Designing a minibinder for a plant Fe2OG dioxygenase domain

How can a small protein cover a surface that mixes oily side chains, charged groups and the exposed backbone of a strand? Burying nonpolar surface is generally favorable, but polar groups that lose their water need new partners. That is the problem posed by this site on an Fe2OG dioxygenase domain-containing protein from Pentapetalae.

Target sequence: MTALRYFPATEEEDNGIAPHQDGNCITFVFQDEAGGLEVCRDGVSWIPATPKPGAIVVNVGDVIQVLSNNKFKSATHRVIRPKGRSRYSYAFFYNLLGEKMVEPLLQFTEHLGELPKYRKFQYGEYMQLRMRNKSHPPENPKDVIHITHYSIN

Starting binder, 63 residues: MADQYVLIIFYVEENKVVLIAPDGSPLVRDIPDPEERLRRLRRALRDRDREAIEAFLRELLEA

Modelled complex:
């Protein structure tokens, strides 16, 4: 489990977490009243996760996107820190074991009259492909491996 | 109901869950005992129990 503390942004820049997608299963985020967690709605605009006492954000990772056959999206998200004040949040990250196979669940395919949108794959293979993006970055950004590597259609 | 959801927020003190679609529109649902629901999910994640994770996701949509 990971606890994150963000220091106030200085007068030069907003020092949050850069936009990213989670390759994991699920992340729980408990943020304070300062808020700052946002998800990307359309590639250019952002939806804030409105903070309230006792609010818990459940961020879906790539695994859940596949299991749910795209019903839940592993959205790109970021953290924006307010200038001149501290922000505190706690994040708990959950993953599968590398040997586990991932594929859309019947509850999100046959039960909904939907065809599977992903091929079955081993989670460890996906993690190795993502690690390769970092160790040997492709020259062309479109060649970066994402979960769509396993898409059908 | 939307085709996809990009954000899930549990408002535990209000017994509500909010699912946000890509266009920003919310689906607000009353959820009895949200703490128990989340405790089951956390246990399922810790134990890597795919069946329990599946049930959690399905129940969010069924309310």
């Amino acid at each position: 489990m990971t606890a994150l503390r963000y220091f106030p942004a200085t007068e030069e820049e907003d020092n949050g977490i850069a936009p990213h997608q989670d390759g994991n299963c699920i992340t729980f985020v408990f943020q304070d009243e300062a808020g700052g967690l946002e998800v990307c709605r359309d590639g250019v605009s952002w939806i804030p996760a409105t903070p309230k006492p006792g609010a818990i954000v459940v961020n879906v990772g790539d695994v859940i996107q596949v299991l749910s056959n795209n019903k839940f999206k592993s959205a790109t998200h970021r953290v924006i820190r307010p200038k001149g004040r501290s922000r505190y949040s706690y994040a708990f990250f959950y993953n599968l074991l590398g040997e586990k196979m991932v594929e859309p669940l019947l509850q999100f395919t046959e039960h909904l009259g939907e065809l599977p949108k992903y091929r079955k794959f081993q989670y460890g293979e996906y993690m190795q492909l993502r690690m390769r993006n970092k160790s040997h970055p492709p020259e062309n950004p479109k060649d970066v491996i994402h979960i769509t590597h396993y898409s059908i259609n | 109901m939307a085709d996809q959801y990009v954000l899930i927020i549990f408002y535990v003190e209000e017994n509500k869950v909010v699912l946000i679609a890509p266009d920003g529109s919310p689906l607000v649902r009353d959820i009895p005992d949200p703490e128990e629901r989340l405790r089951r999910l956390r246990r399922a994640l810790r134990d890597r129990d795919r069946e329990a994770i599946e049930a959690f996701l399905r129940e969010l949509l069924e309310a």

The binder's first strand pairs with the target strand carrying I56 and V58, while a second strand and two helices cover neighboring surface. All structures and outcomes here come from computed predictions, not measurements.

Each step mutates the parent, the best design so far, and its mutations are dropped unless stated otherwise. Mutations always refer to the binder.

1. Q: Which way does predicted binding move with V6D/V12L/R42M? A: Sharply downward. On the first strand, V6 lies against target K73 and A75, whereas aspartate keeps only A75. Loop residue L12 gains a backbone hydrogen bond to target G54, and M42 retains target F28. Placing a charge in a nonpolar strand position is a plausible cost.

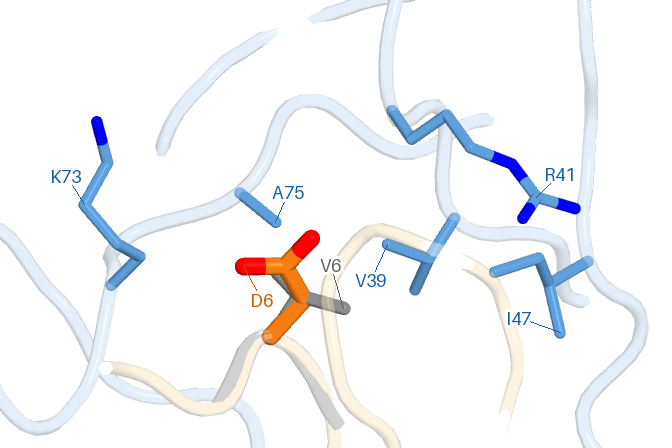
V6D near target V39, K73 and A75, with the old side chain gray, the new one orange and target residues blue. Each close-up shows one of several predicted models, with close polar atoms joined by dashes; the text goes by what most predictions agree on, which may be fewer bonds.

2. Q: In the model, does L7F/R46Y tighten or loosen the complex? A: It loosens it. Strand residue L7 rests on target V39 and A49, and phenylalanine adds target L37, I47 and V57. Binder position 46 only grazes the target either way. The ring touches more but may fit less comfortably.

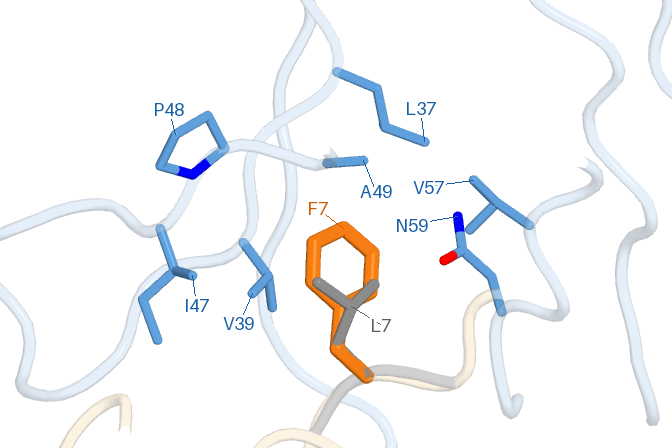
L7F among target L37, V39, I47, A49 and V57.

3. Q: Is E13R/R42M/R50Y a help, a hindrance or neither? A: A predicted help, and this becomes the parent. On the second helix, R50 hydrogen-bonds to the backbone of target M101, while tyrosine lies against target L96 and K100. R13 and M42 keep their respective target partners, P53 and F28. Added nonpolar burial by the ring may explain the gain, though no mutation is isolated.

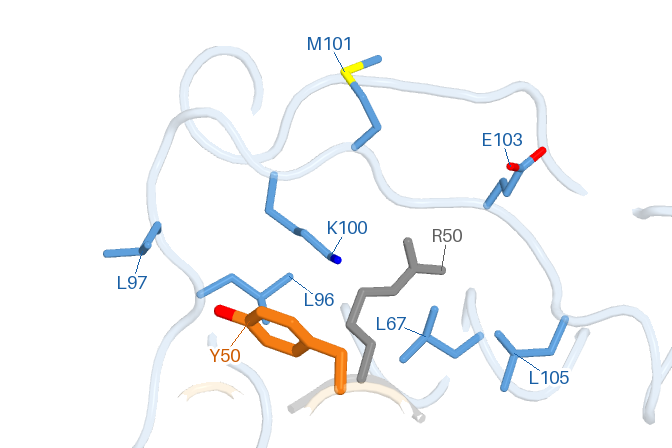
R50Y beside target L96, K100 and M101.

4. Q: In which direction does L7T/G24H/L41I shift binding? A: Predicted binding deteriorates greatly. T7 trades contact with target A49 for a hydrogen bond to target N59. On the first helix, I41 keeps target F28 but loses I26, and loop residue H24 makes little contact. The polar bond probably cannot repay the lost hydrophobic packing.

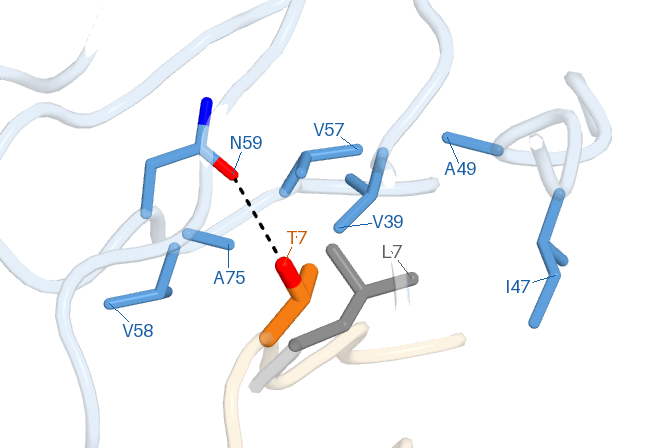
L7T with target V39, A49 and N59.

5. Q: Is the modelled complex tighter or looser with S25E/E54A/F56W? A: Tighter, so all three are carried forward. On the second helix, E54 touches target L105, while alanine sits against target Q107. Binder positions 25 and 56 have no lasting target contact before or after. A small, uncharged side chain may let the helix settle, but indirect effects of the other mutations remain possible.

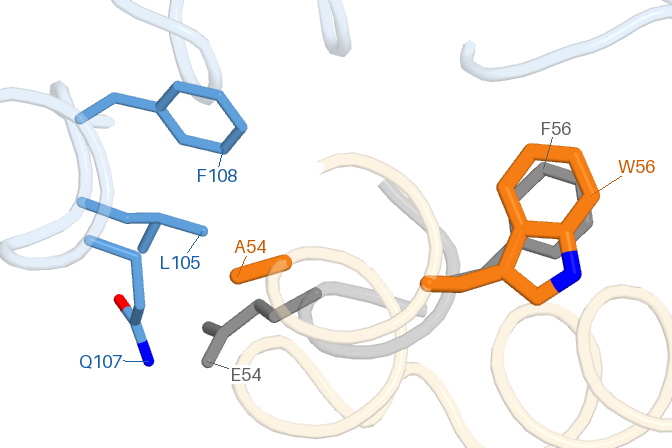
E54A and F56W, shown with target L105, Q107 and F108.

6. Q: What is the verdict on V12L/R46E/E51D? A: Neither help nor hindrance in the prediction. L12 keeps target I56 and adds a backbone hydrogen bond to target G54. E46 leans more fully on target Y94, and D51 preserves the hydrogen bond to target Q107. The added contacts bring no evident benefit.

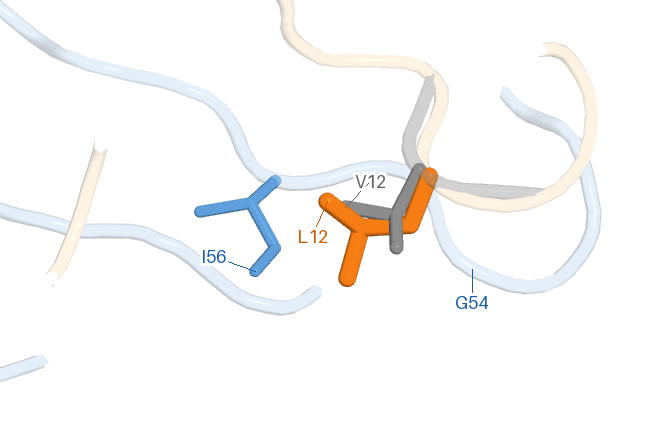
V12L next to target G54 and I56.

7. Q: Does binding move up or down with P22D/D23E/M42F? A: The model shows no real change. Loop residue D22 adds a salt bridge to target K73 and a hydrogen bond to the backbone of target D42, while E23 stays peripheral. F42 shifts from target F28 to Y94. Losses elsewhere, including binder I20 against target I47, may offset the gains.

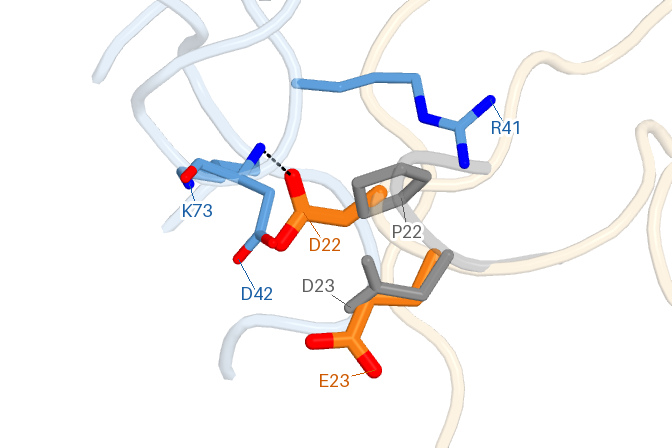
P22D and D23E near target R41, D42 and K73.

8. Q: Does I8L/E14L/A54G tighten or loosen the complex? A: Neither; predicted binding is about the same. L8 preserves the strand pairing and the packing against target V58 and F72. L14 gives up a salt bridge to target K52, and G54 only brushes target Q107. That salt bridge seems dispensable, as exposed ion pairs often are.

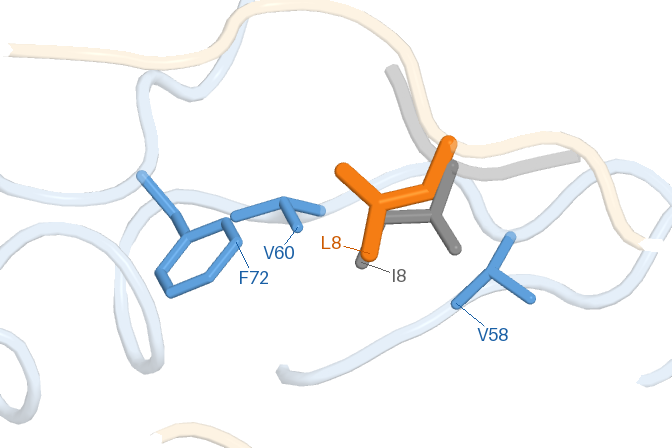
I8L with target V58, V60 and F72.

9. Q: Does Y11H/E51D/L57P help or hinder? A: It is predicted to hinder. Strand residue H11 keeps target K52 but loses A55 and the hydrogen bond to the T50 backbone. D51 lets go of target Q107. P57 still meets target F72 and F108, but proline lacks a backbone NH and may disturb the second helix.

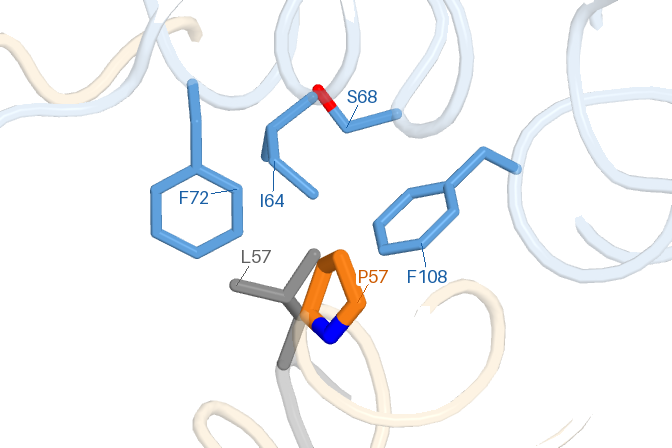
L57P beside target I64, F72 and F108.

10. Q: Which way does binding go with R13H/A54H? A: Steeply downward in the model. Loop residue H13 keeps target P53 and adds G54. Where alanine meets only target Q107, H54 also reaches L105 and F108. Nearby, binder R48 and Y50 lose their hydrogen bonds to the target backbone, suggesting that the extra bulk displaces the helix.

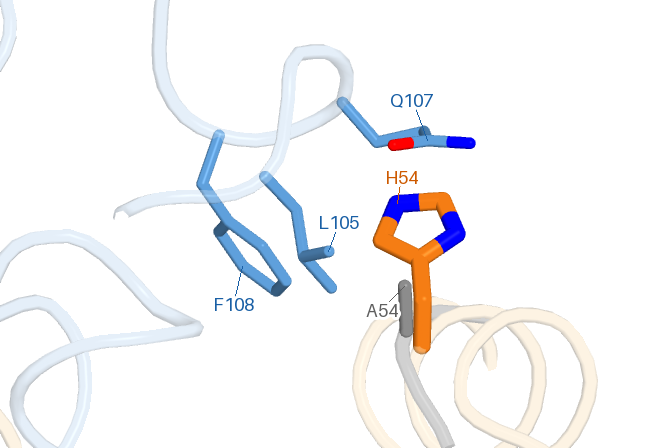
A54H against target L105, Q107 and F108.

11. Q: Does M42E/E51M/L57V make the modelled complex tighter or looser? A: Looser. E42 gains a hydrogen bond to target Y94 but puts a charge among target aromatics F7, F28 and Y94. M51 loses the hydrogen bond to target Q107. V57 retains target F72 and F108, although valine suits helices less well than leucine. Any of these could contribute.

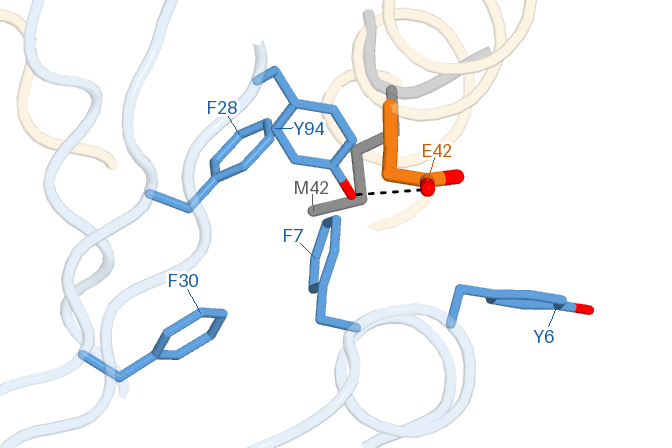
M42E among target F7, F28 and Y94.

12. Q: Is I20V/L41F/R58L a help or a hindrance? A: Neither, by the prediction. V20 still touches target I47, and F41 still covers target I26 and F28. On the second helix, L58 keeps target F108 but loses L112 and the hydrogen bond to the Q107 backbone. Retaining most of the nonpolar contact appears sufficient here.

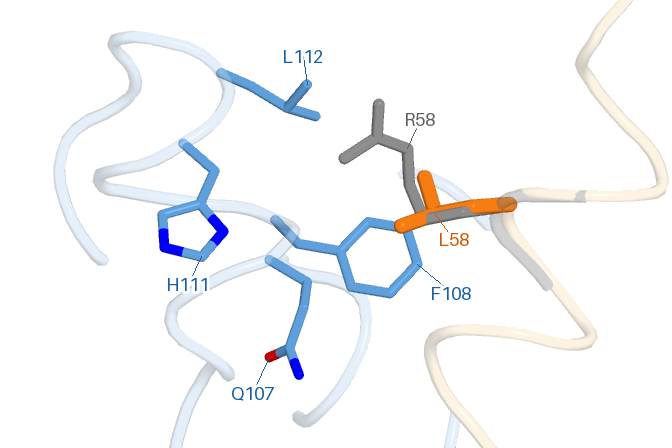
R58L near target Q107, F108 and L112.

13. Q: How does predicted binding change with F10G/R48G/R58D? A: It deteriorates. G10 keeps its backbone pairing with target I56 but has no side chain to cover V58. G48 loses target N95, L96 and L97 while gaining a hydrogen bond to K100, and D58 hardly reaches the target. Lost packing is the likely common cause.

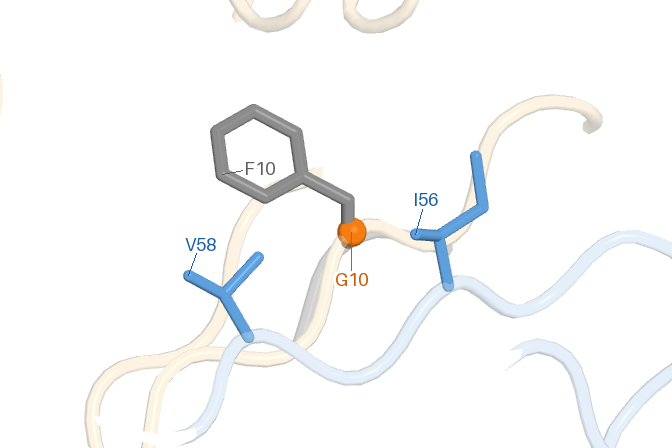
F10G opposite target I56 and V58.

14. Q: Does the complex tighten or loosen with R13K/L19F/L57R? A: It loosens greatly in the model. R57 leaves target F108 for the K71 backbone, bringing a charge beside target F72. On the second strand, F19 loses leucine's contact with that same F72, while K13 stays on target P53. Disruption around the target's aromatic patch is a reasonable explanation.

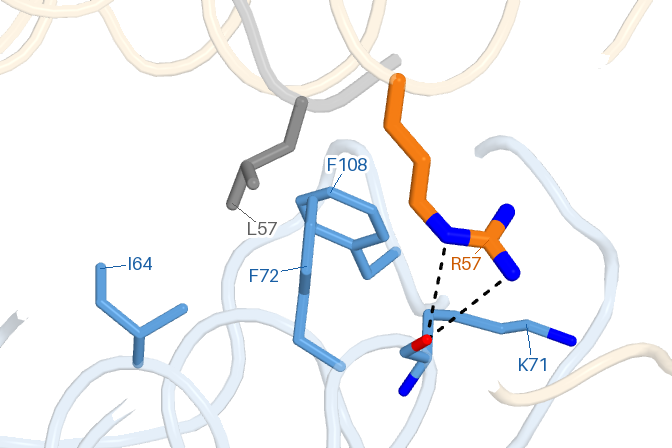
L57R with target K71, F72 and F108.

15. Q: What is the verdict on I9Q/E14R/R46L? A: A predicted hindrance. Q9 keeps target A49 and adds V57 and a hydrogen bond to the T50 backbone, while L46 settles against target Y94. R14, however, turns attraction to target K52 into a meeting of like charges. That repulsion, or burial of the glutamine's amide, may outweigh the gains.

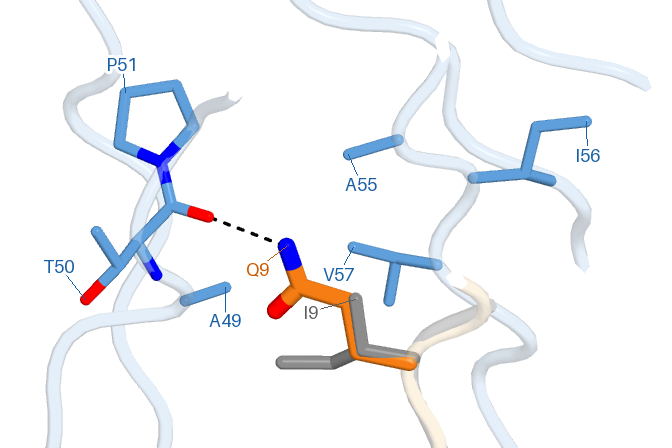
I9Q beside target A49, T50 and V57.

16. Q: In which direction does F10Q/D23S/A54Q take predicted binding? A: Far downward. In the parent, F10 covers target V58, A54 meets target Q107, and D23 skims target R41. The variant cannot be placed reliably, so its contacts are unknown. A polar strand residue and a larger helix residue are both suspects.

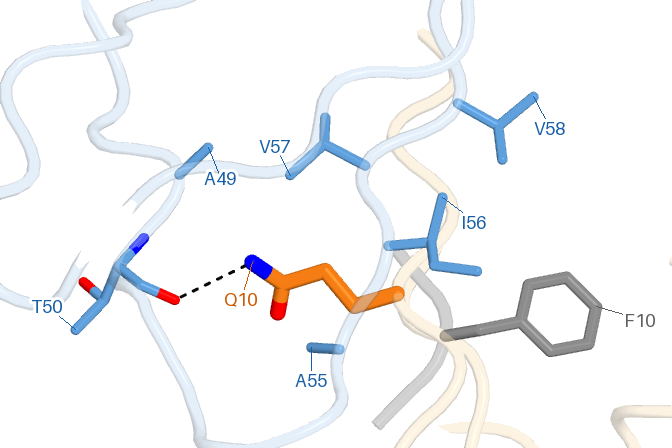
F10Q, shown with target I56, V57 and V58.

17. Q: Does F10I/R58M tighten or loosen the modelled complex? A: Neither to any clear degree. Like phenylalanine, I10 pairs with target I56 and covers V58. M58 keeps target F108 while losing Q107 and L112. Binder position 10 appears to need hydrophobic bulk, which need not be aromatic.

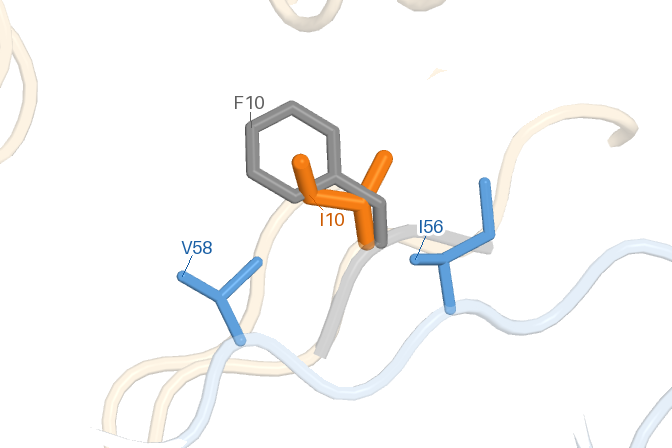
F10I opposite target I56 and V58.

18. Q: Is M1S/P22V a help, a hindrance or neither? A: A predicted help, and both mutations join the parent. Binder position 1 stays clear of the target, and V22 gives up proline's close contact with target R41. Binder V6 and G24 now engage that arginine instead. The loop may have relaxed, but the contacts do not clearly explain the gain.

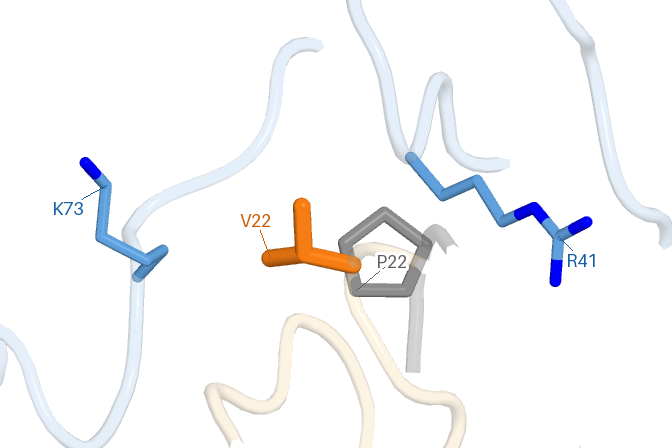
P22V near target R41 and K73.

19. Q: Does binding rise or fall with V6I/M42I/Y50I? A: It is predicted to stay about level. I6 retains target V39, R41 and A75, and I42 keeps target F28 but loses Y94. I50 lies against target L67, L96 and L105 without tyrosine's hydrogen bond to the M101 backbone, suggesting that nonpolar contact matters most there.

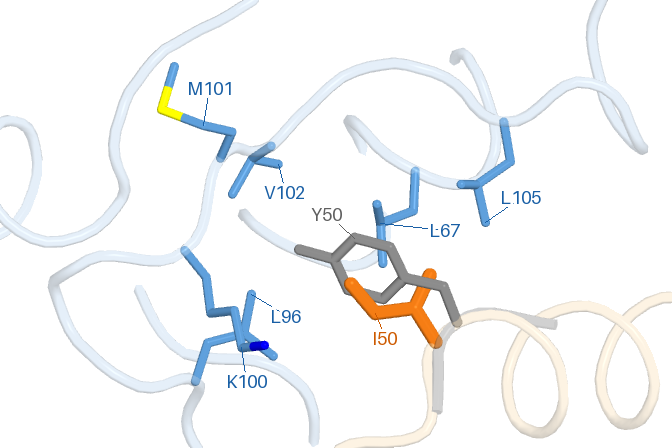
Y50I among target L67, L96, M101 and L105.

The best design comes from step 18 and carries M1S/E13R/P22V/S25E/R42M/R50Y/E54A/F56W. Its predicted binding is far better than that of the starting binder, and its interface is modelled with confidence.

Final sequence: SADQYVLIIFYVRENKVVLIAVDGEPLVRDIPDPEERLRRLMRALRDRDYEAIAAWLRELLEA

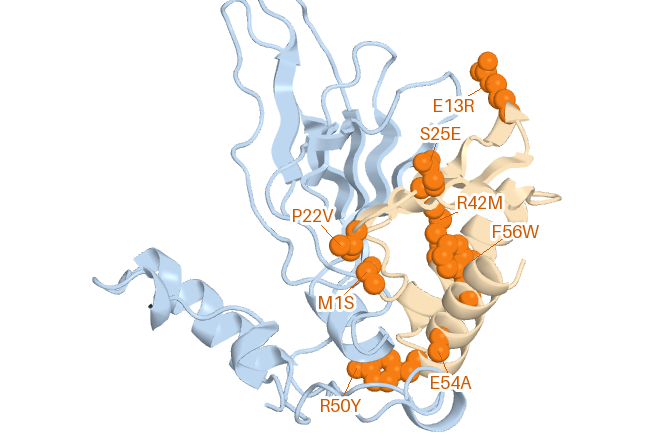
The final complex, with the target pale blue, the binder pale orange and side chains that differ from the start as orange spheres.

What does this target want from a binder? Because mutations come in groups, preferences at single positions are inferences. The predictions favor backbone pairing through binder positions 5, 8 and 10, supported by nonpolar side chains along the strand: valine or isoleucine at 6, leucine at 7, isoleucine or leucine at 8, isoleucine at 9, and phenylalanine or isoleucine at 10. Binder Y11 adds a hydrogen bond to the target backbone.

On the helices, they favor hydrophobic residues at binder positions 41, 42 and 45, over target I26, F28 and Y94. Binder position 50 suits tyrosine or isoleucine against the target's leucines, 54 suits alanine or glycine, and 57 suits leucine against target F72 and F108.

The predictions disfavor designs with polar or charged replacements at binder positions 6, 7, 9 and 10, phenylalanine at 7, glycine at 10, bulk at 54, proline, valine or arginine at 57, or a positive charge facing target K52. They tend to reward well-fitted nonpolar packing over extra hydrogen bonds and salt bridges.